Biochemist: The target is the bacterial RNA-binding protein S4, or one domain of it, and the binder is an 85-residue minibinder.

Target sequence: MEPPSSLRVDKWLWAARFFKTRSLAAAACAGGKVDVNDDAAKPARLVRPGDVIKVTLPQGRRRVARVLVLDDRRGSGEAARRLYEDLTPPEPPRIRQARPPLRPPGAGRPTKRERRDIDQLRGR

Starting binder: DRFDELAEEMRRLVRRNGLDVERHMEIFREGLEGLKNAPPSEFFDEVVQYMERLERLGPLSEEVLDEMTKIFMAAIEEIKRRRAQ

Predicted structure:
């Protein structure tokens, strides 16, 4: 059985366990969270060994991987780590930056200090 | 309209998998409202949040989770289409 010579980036990301499902991997690409060789990649972008993939994850985390193996099957976490070389820069020595609250109040509305007197219909 | 069609598609998927229709449709509608209020840069975060809410209802097979995600992403495409007018 010959390995493929190229593979869609969304499928490769799923196989390498960057994302839980293929659709989530595709959504990340469509949302501009995935670069291949410094170019924004659509879900169907083909990748090959040697390509460098940068992934932006929630909370601003970034992962950088060089593709080593094209496999369209999702194995164990150990098998997935063999598909790429991790090039993610080490986190600098600092306190992990406190992120803004993980879903700040007013994520779709003003954060008016939250002492709003919205006891009426809107505050329910 | 297209959002109604997607809601019915989700309802059928939930029903045929024997899942809690009322709870799933509530989460789906909440997700749609989040998408309608989100800038495009936040759409991926909304997908992740939706999936997290699904997982809190109970385990889902990867296949069912993927199908639900596809329906949710179709709503994103409709929102993009409407905003491009």
């Amino acid at each position: 059985m010959e390995p493929p010579s190229s593979l869609r980036v969304d499928k490769w990301l799923w196989a390498a366990r960057f994302f839980k499902t293929r659709s989530l991997a595709a959504a990340a690409c469509a949302g501009g969270k995935v670069d291949v060789n410094d170019d924004a990649a659509k879900p169907a972008r083909l990748v090959r060994p040697g390509d460098v993939i940068k992934v932006t994850l929630p909370q601003g985390r970034r992962r950088v991987a060089r593709v080593l193996v094209l496999d369209d099957r999702r194995g164990s976490g150990e098998a997935a780590r063999r598909l790429y070389e991790d090039l993610t820069p080490p986190e600098p020595p600092r306190i992990r930056q406190a992120r803004p609250p993980l879903r700040p109040p007013g994520a779709g509305r003003p954060t008016k200090r939250e002492r709003r007197d919205i006891d009426q219909l809107r505050g329910r | 309209d297209r959002f109604d069609e997607l809601a019915e598609e989700m309802r059928r998927l939930v029903r045929r998998n024997g899942l809690d229709v009322e709870r799933h449709m509530e989460i789906f509608r909440e997700g749609l409202e989040g998408l309608k209020n989100a800038p495009p840069s936040e759409f991926f975060d909304e997908v992740v949040q939706y999936m997290e809410r699904l997982e809190r209802l109970g385990p889902l097979s990867e296949e069912v989770l993927d199908e639900m995600t596809k329906i949710f992403m179709a709503a994103i495409e409709e929102i993009k289409r409407r905003r491009a007018q």

Where do they meet?

Structural biologist: The binder's third and fourth helices cover a target helix bearing Ser23, Leu24 and Ala27, along with nearby Trp14, Phe19, Lys20, Thr21, Lys33 and Pro58. All structures here are modeled, so every effect on binding is a prediction, not a measurement. Each step builds on the best design so far, the baseline.

Biochemist: Determine whether binding rises after Phe44Met + Glu62Arg.

Structural biologist: No, predicted binding falls sharply. In the baseline, the binder's Phe44, on helix 3, nestles among the target's Phe19, Leu24, Ala27, Ala28 and Lys33. Its Glu62, on helix 4, rests against and hydrogen-bonds to target Trp14. The variant has no reliable bound arrangement, and neither change can be blamed alone.

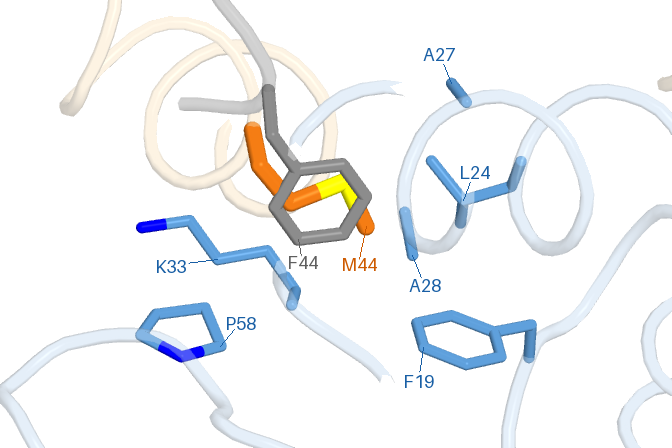
Phe44Met, with the old side chain in gray, the new one in orange, and target residues including Phe19, Leu24 and Lys33 in blue. Only one of the repeated predictions is pictured each time, with dashes for its possible hydrogen bonds; the text goes by what most predictions agree on, which may be fewer bonds.

Biochemist: Can you tell me whether Phe44Thr damages the interface?

Structural biologist: Yes, binding is expected to suffer. The binder can no longer be placed with confidence. Threonine is small and polar, so it probably cannot cover the hydrophobic patch that the phenyl ring occupies.

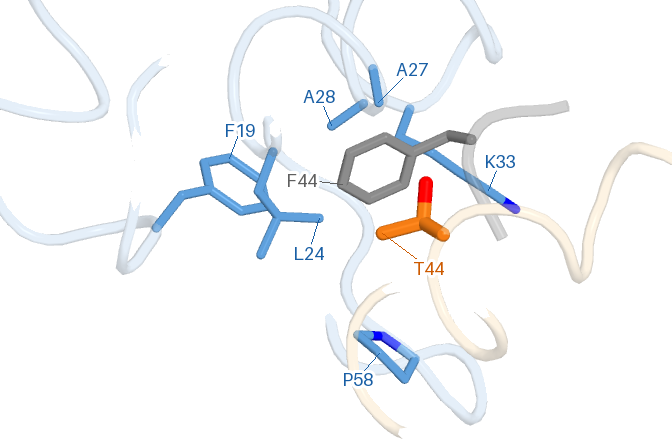
Phe44Thr among the target's Phe19, Leu24, Ala27, Ala28 and Lys33.

Biochemist: I'm curious whether Val48Ile + Glu62Asp leaves the target bound more firmly than the baseline does.

Structural biologist: No, less firmly, by prediction. The binder's Val48, on helix 3, touches target Pro58. Isoleucine adds bulk there, while aspartate shortens the reach toward target Trp14. Either could hurt, but the variant's placement is too uncertain to say.

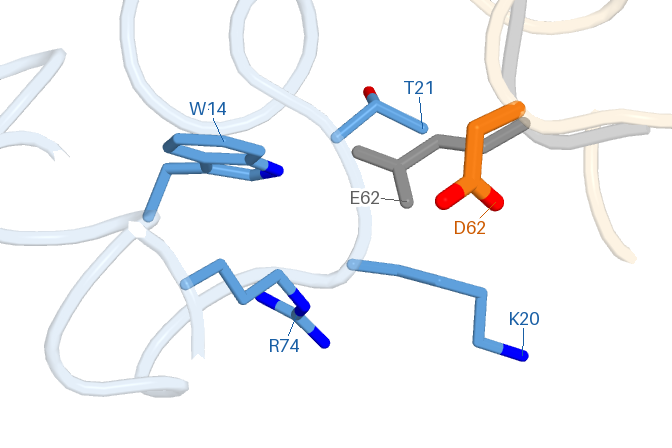
Glu62Asp, laid onto the baseline's pose, near the target's Trp14, Lys20 and Arg74.

Biochemist: True or false: Glu62Tyr + Asp66His makes this a weaker binder.

Structural biologist: True, it is predicted to become weaker. The binder's Asp66, on helix 4, leans on target Thr21 and hydrogen-bonds to the side chain and backbone of target Ser23. This step removes two hydrogen-bonding carboxylates at once, and no dependable complex remains to interpret.

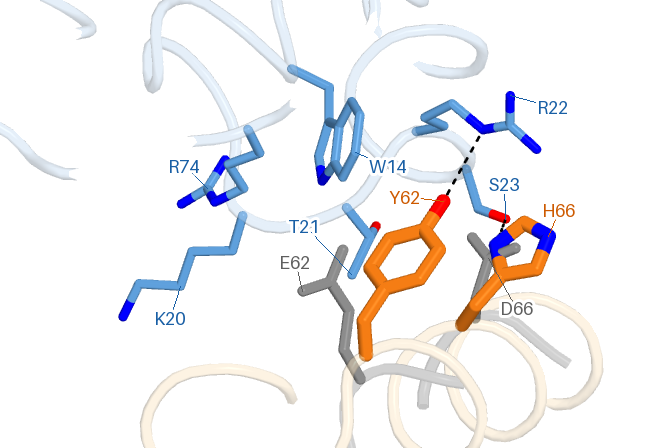
Glu62Tyr + Asp66His beside the target's Trp14, Thr21 and Ser23.

Biochemist: Is Met73His predicted to strengthen or weaken binding?

Structural biologist: Predicted to weaken it. The binder's Met73, on helix 4, lies against target Ala27, whereas the variant has no trustworthy pose. A flexible, nonpolar chain probably suits that alanine's methyl group better than a polar ring does.

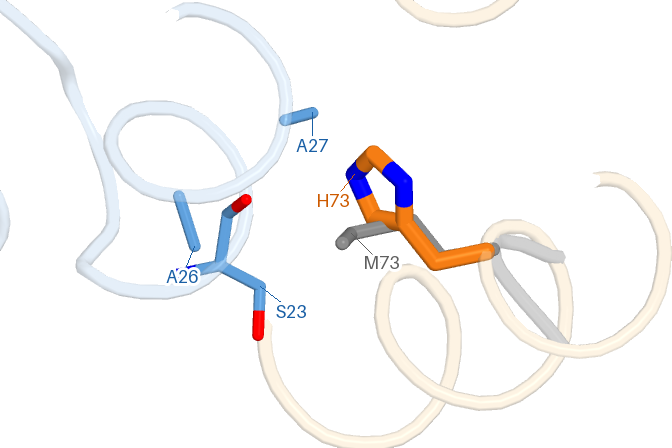
Met73His, laid onto the baseline's pose, by the target's Ser23, Ala26 and Ala27.

Biochemist: Determine whether binding rises after Asp66Glu.

Structural biologist: No, predicted binding stays about flat. The binder shifts, and the longer side chain leaves target Thr21 but keeps its hydrogen bonds to Ser23 and reaches the backbone of Arg22. Keeping the carboxylate seems to preserve this position's role. The starting design remains the baseline.

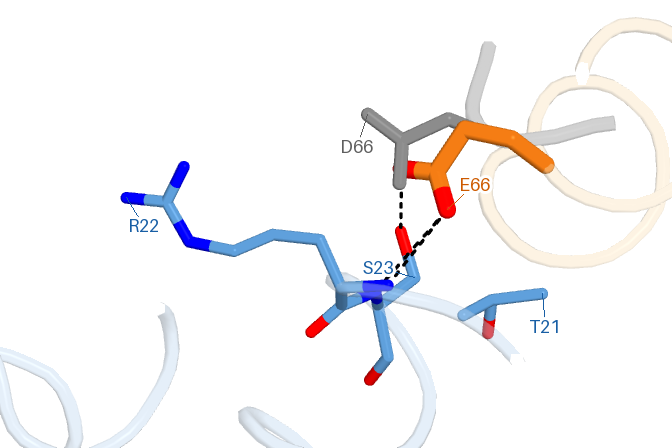
Asp66Glu with the target's Thr21, Arg22 and Ser23.

Biochemist: Can you tell me whether Gln49Tyr damages the interface?

Structural biologist: No, it is expected to benefit binding greatly. Neither residue at this helix 3 position makes a steady target contact in this comparison. The binder repositions, so its Thr69 meets target Leu24 while its Met51 leaves it. Those contacts don't readily explain so large a gain. Tyr49 joins the baseline.

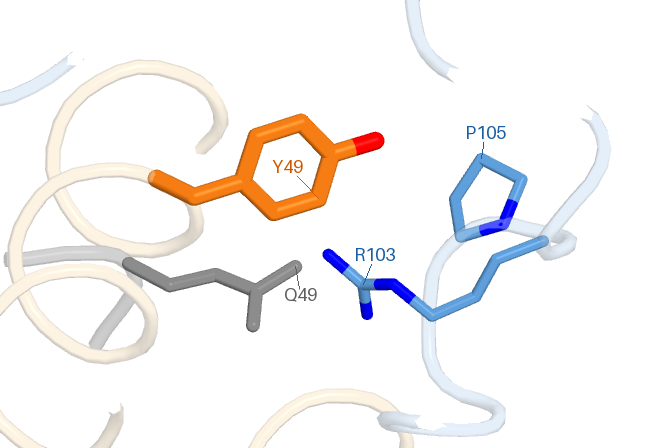
Gln49Tyr with the target's Arg103 and Pro105.

Biochemist: Does Asn37Arg + Asp66Trp leave the target bound more firmly than the new baseline does?

Structural biologist: No, far less firmly in the prediction. The binder's Asn37, on helix 2, has no lasting target contact, whereas its Asp66 hydrogen-bonds to target Thr21 and Ser23. Bulky tryptophan in that polar spot is the natural suspect, but the changes come together and the variant cannot be placed reliably.

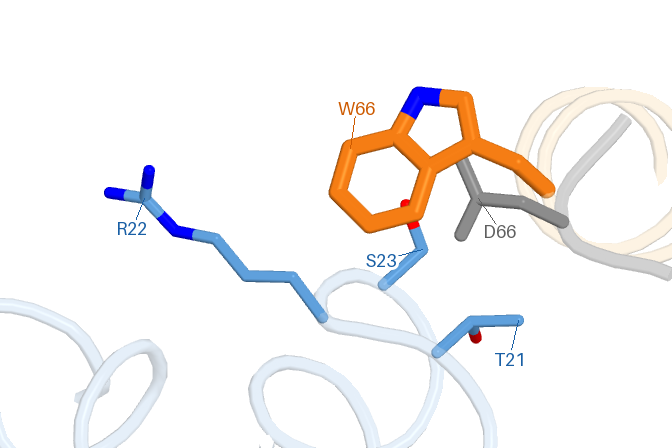
Asp66Trp beside the target's Thr21, Arg22 and Ser23.

Biochemist: True or false: Glu46Ile + Leu54Met makes this a weaker binder.

Structural biologist: False; predicted binding barely shifts. Both positions are on helix 3, and neither engages the target steadily in the baseline. The pose moves and Ile46 reaches target Leu102, while Met54 stays unengaged. An added hydrophobic contact need not bring a net gain, and the pair is set aside.

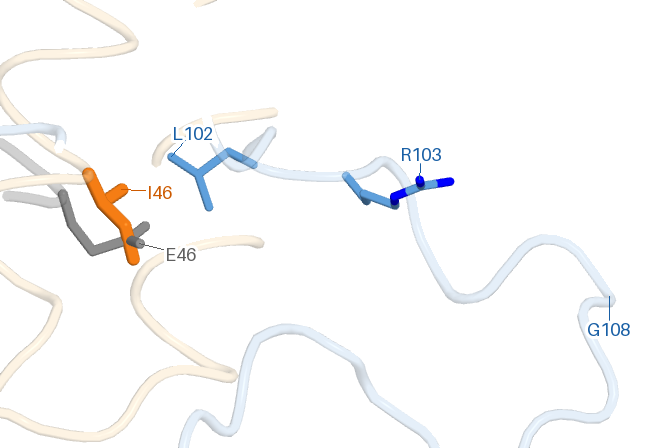
Glu46Ile with the target's Leu102, Arg103 and Gly108.

Biochemist: Is Glu46Ile + Thr69Ala predicted to strengthen or weaken binding?

Structural biologist: Predicted to strengthen it. The pose shifts, and here Ile46 has no steady partner. On helix 4, the binder's Thr69 touches target Ser23 and Leu24, while Ala69 touches only Leu24. A smaller side chain may let the helices settle together, though alanine is never tried alone. Both changes enter the baseline.

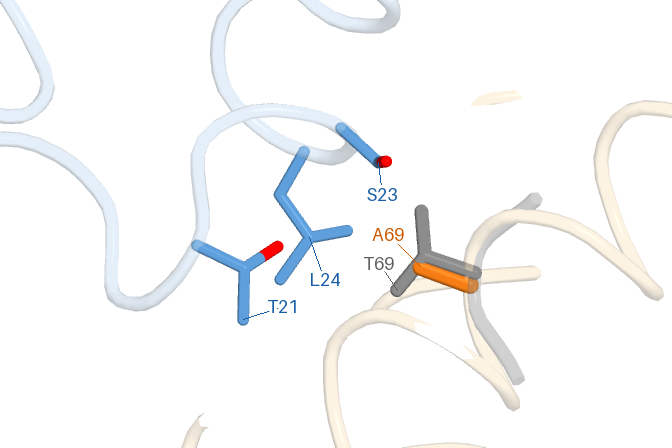
Thr69Ala near the target's Thr21, Ser23 and Leu24.

Biochemist: Determine whether binding rises after Val47Gln.

Structural biologist: Yes, predicted binding rises. On helix 3, valine only grazes target Leu24, and glutamine only brushes Leu24 and Ala27. Elsewhere, the binder's Met51 regains target Leu24 as its Phe44 loses it, and its Ala69 and Met73 both meet target Ser23. The benefit may therefore come indirectly, through neighboring residues. Gln47 is carried forward.

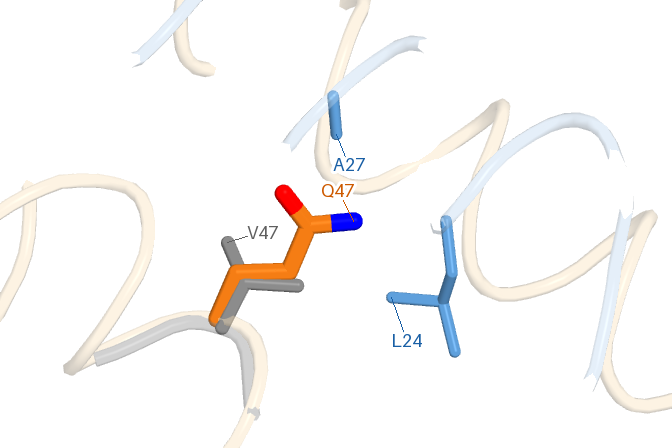
Val47Gln, with the old binder laid onto the new pose, by the target's Leu24 and Ala27.

Biochemist: Can you tell me whether Asp66His alone damages the interface?

Structural biologist: Yes, binding is expected to suffer badly. Histidine still touches target Thr21 and hydrogen-bonds to the Ser23 side chain, but loses aspartate's bonds to Thr21 and the Ser23 backbone. The binder shifts, and its Glu62 loses the hydrogen bond to target Trp14. Backbone NH groups are exposed where a helix begins, as the target's does here, which may be why aspartate and glutamate both suit this spot.

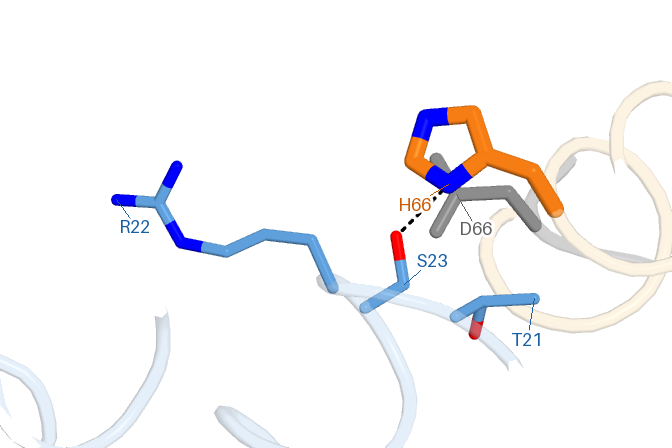
Asp66His with the target's Thr21, Arg22 and Ser23.

Biochemist: I'm curious whether Phe44Leu + Arg56Val leaves the target bound more firmly.

Structural biologist: No, it is predicted to be bound much less firmly. Leu44 keeps target Ala27, Ala28 and Lys33 but loses Phe19. Val56, also on helix 3, reaches target Asp117 and Ile118, where arginine has no steady contact. Among other rearrangements, the binder's Asp45 loses its salt bridge to target Lys33. Losing the aromatic ring would fit the other results at position 44, but this pair doesn't isolate it.

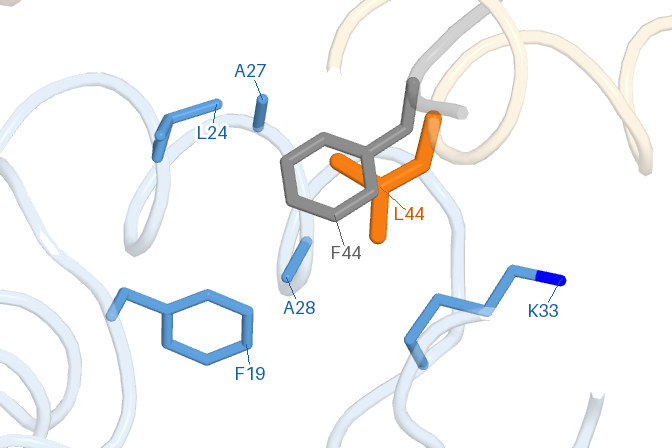
Phe44Leu among the target's Phe19, Leu24, Ala27, Ala28 and Lys33.

Biochemist: True or false: Asp45Glu + Gln47Asn makes this a weaker binder.

Structural biologist: True, modeled binding weakens. On helix 3, Glu45 trades the salt bridge with target Lys33 for contacts with Pro58 and Pro105 and a hydrogen bond to the Gln59 backbone. Asn47, like glutamine, only skims target Leu24 and Ala27, and the binder's Met51 slips off Leu24. The new contacts apparently fail to repay the losses, though either change could be responsible.

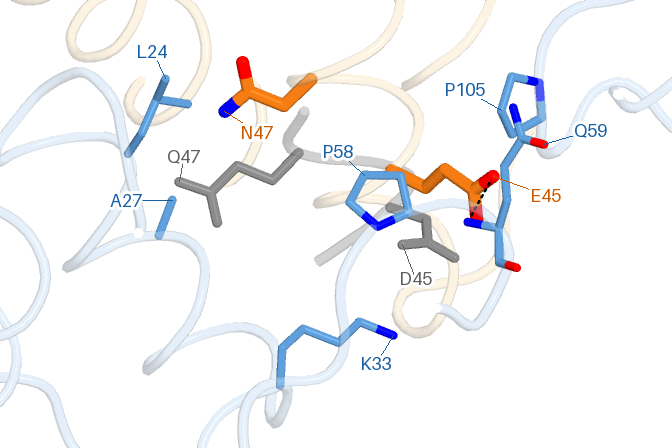
Asp45Glu + Gln47Asn with the target's Leu24, Lys33, Pro58, Gln59 and Pro105.

Biochemist: Is Met73Glu predicted to strengthen or weaken binding?

Structural biologist: Predicted to weaken it greatly. The binder's Met73 now spans target Ser23, Ala26 and Ala27, while glutamate, in a shifted pose, keeps only Ser23. Alanines offer a charge nothing to pair with, so this, like the histidine result, suggests a need for nonpolar surface.

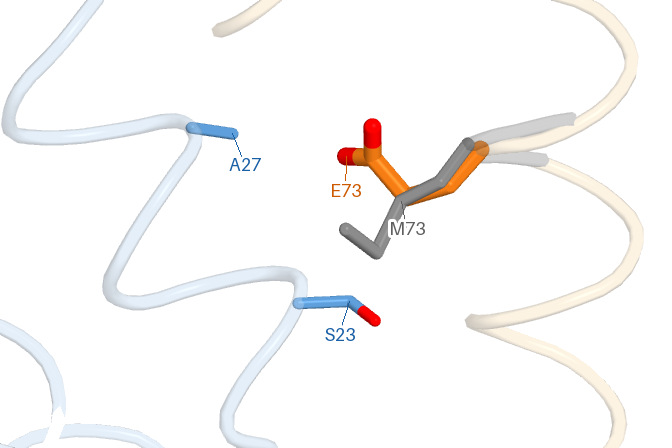
Met73Glu, with the old binder laid onto the new pose, near the target's Ser23 and Ala27.

Biochemist: Determine whether binding rises after Tyr49Arg.

Structural biologist: No, predicted binding falls steeply. In this baseline, the binder's Tyr49 rests on target Pro104, while arginine finds no stable partner. The binder moves, gaining some packing elsewhere, but its Asp45, Met51 and Ala69 lose target Lys33, Leu24 and Ser23, respectively. Aromatic rings sit well against proline, so tyrosine may steady the pose better than arginine or glutamine, although its earlier gain appears without that contact.

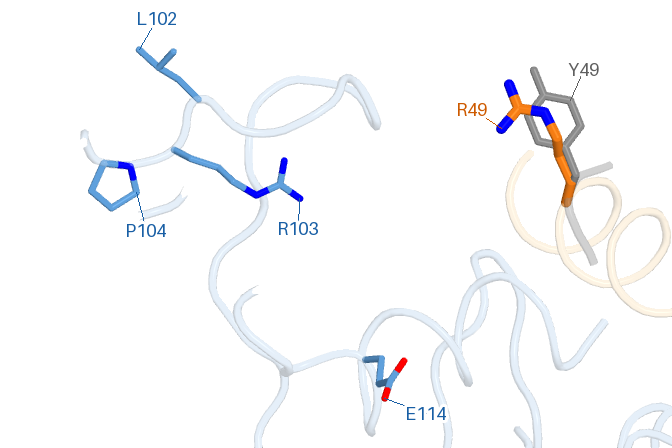
Tyr49Arg with the target's Leu102, Arg103, Pro104 and Glu114.

Biochemist: Which design is best overall?

Structural biologist: The one carrying Glu46Ile + Val47Gln + Gln49Tyr + Thr69Ala. It is predicted to bind far better than the start, with a confidently modeled interface.

Its sequence: DRFDELAEEMRRLVRRNGLDVERHMEIFREGLEGLKNAPPSEFFDIQVYYMERLERLGPLSEEVLDEMAKIFMAAIEEIKRRRAQ

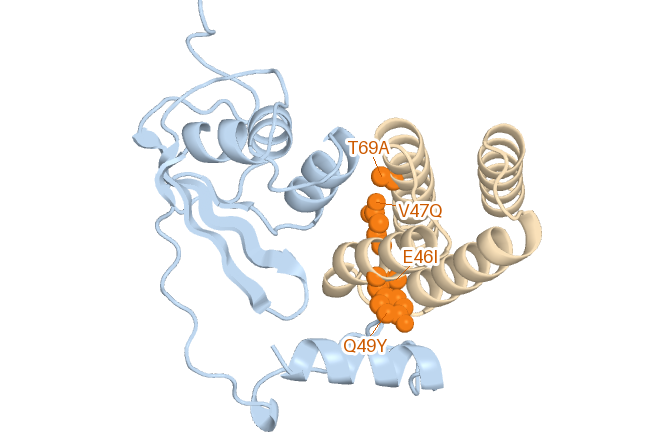
The whole final complex, with the target pale blue, the binder pale orange, and the side chains that differ from the start as orange spheres.

Biochemist: What does this target want from a binder?

Structural biologist: The predictions favor an aromatic ring at binder position 44 against target Phe19, Ala27 and Ala28, a carboxylate at 66 hydrogen-bonding around target Ser23, a nonpolar chain at 73 over target Ala26 and Ala27, and tyrosine at 49 by target Pro104. They also favor glutamine at 47 and, as a pair, a small alanine at 69 with isoleucine at 46, which ends up against target Pro105.

The best model keeps salt bridges from binder Asp45 and Glu55 to target Lys33 and Lys20, and sets binder Val48, Met51 and Glu62 against target Pro58, Leu24 and Trp14, though none of these is tested alone. The predictions disfavor a small polar residue at 44, histidine at 66, polar or charged groups at 73, and arginine at 49. They also warn against giving up established contacts for new ones at the rim.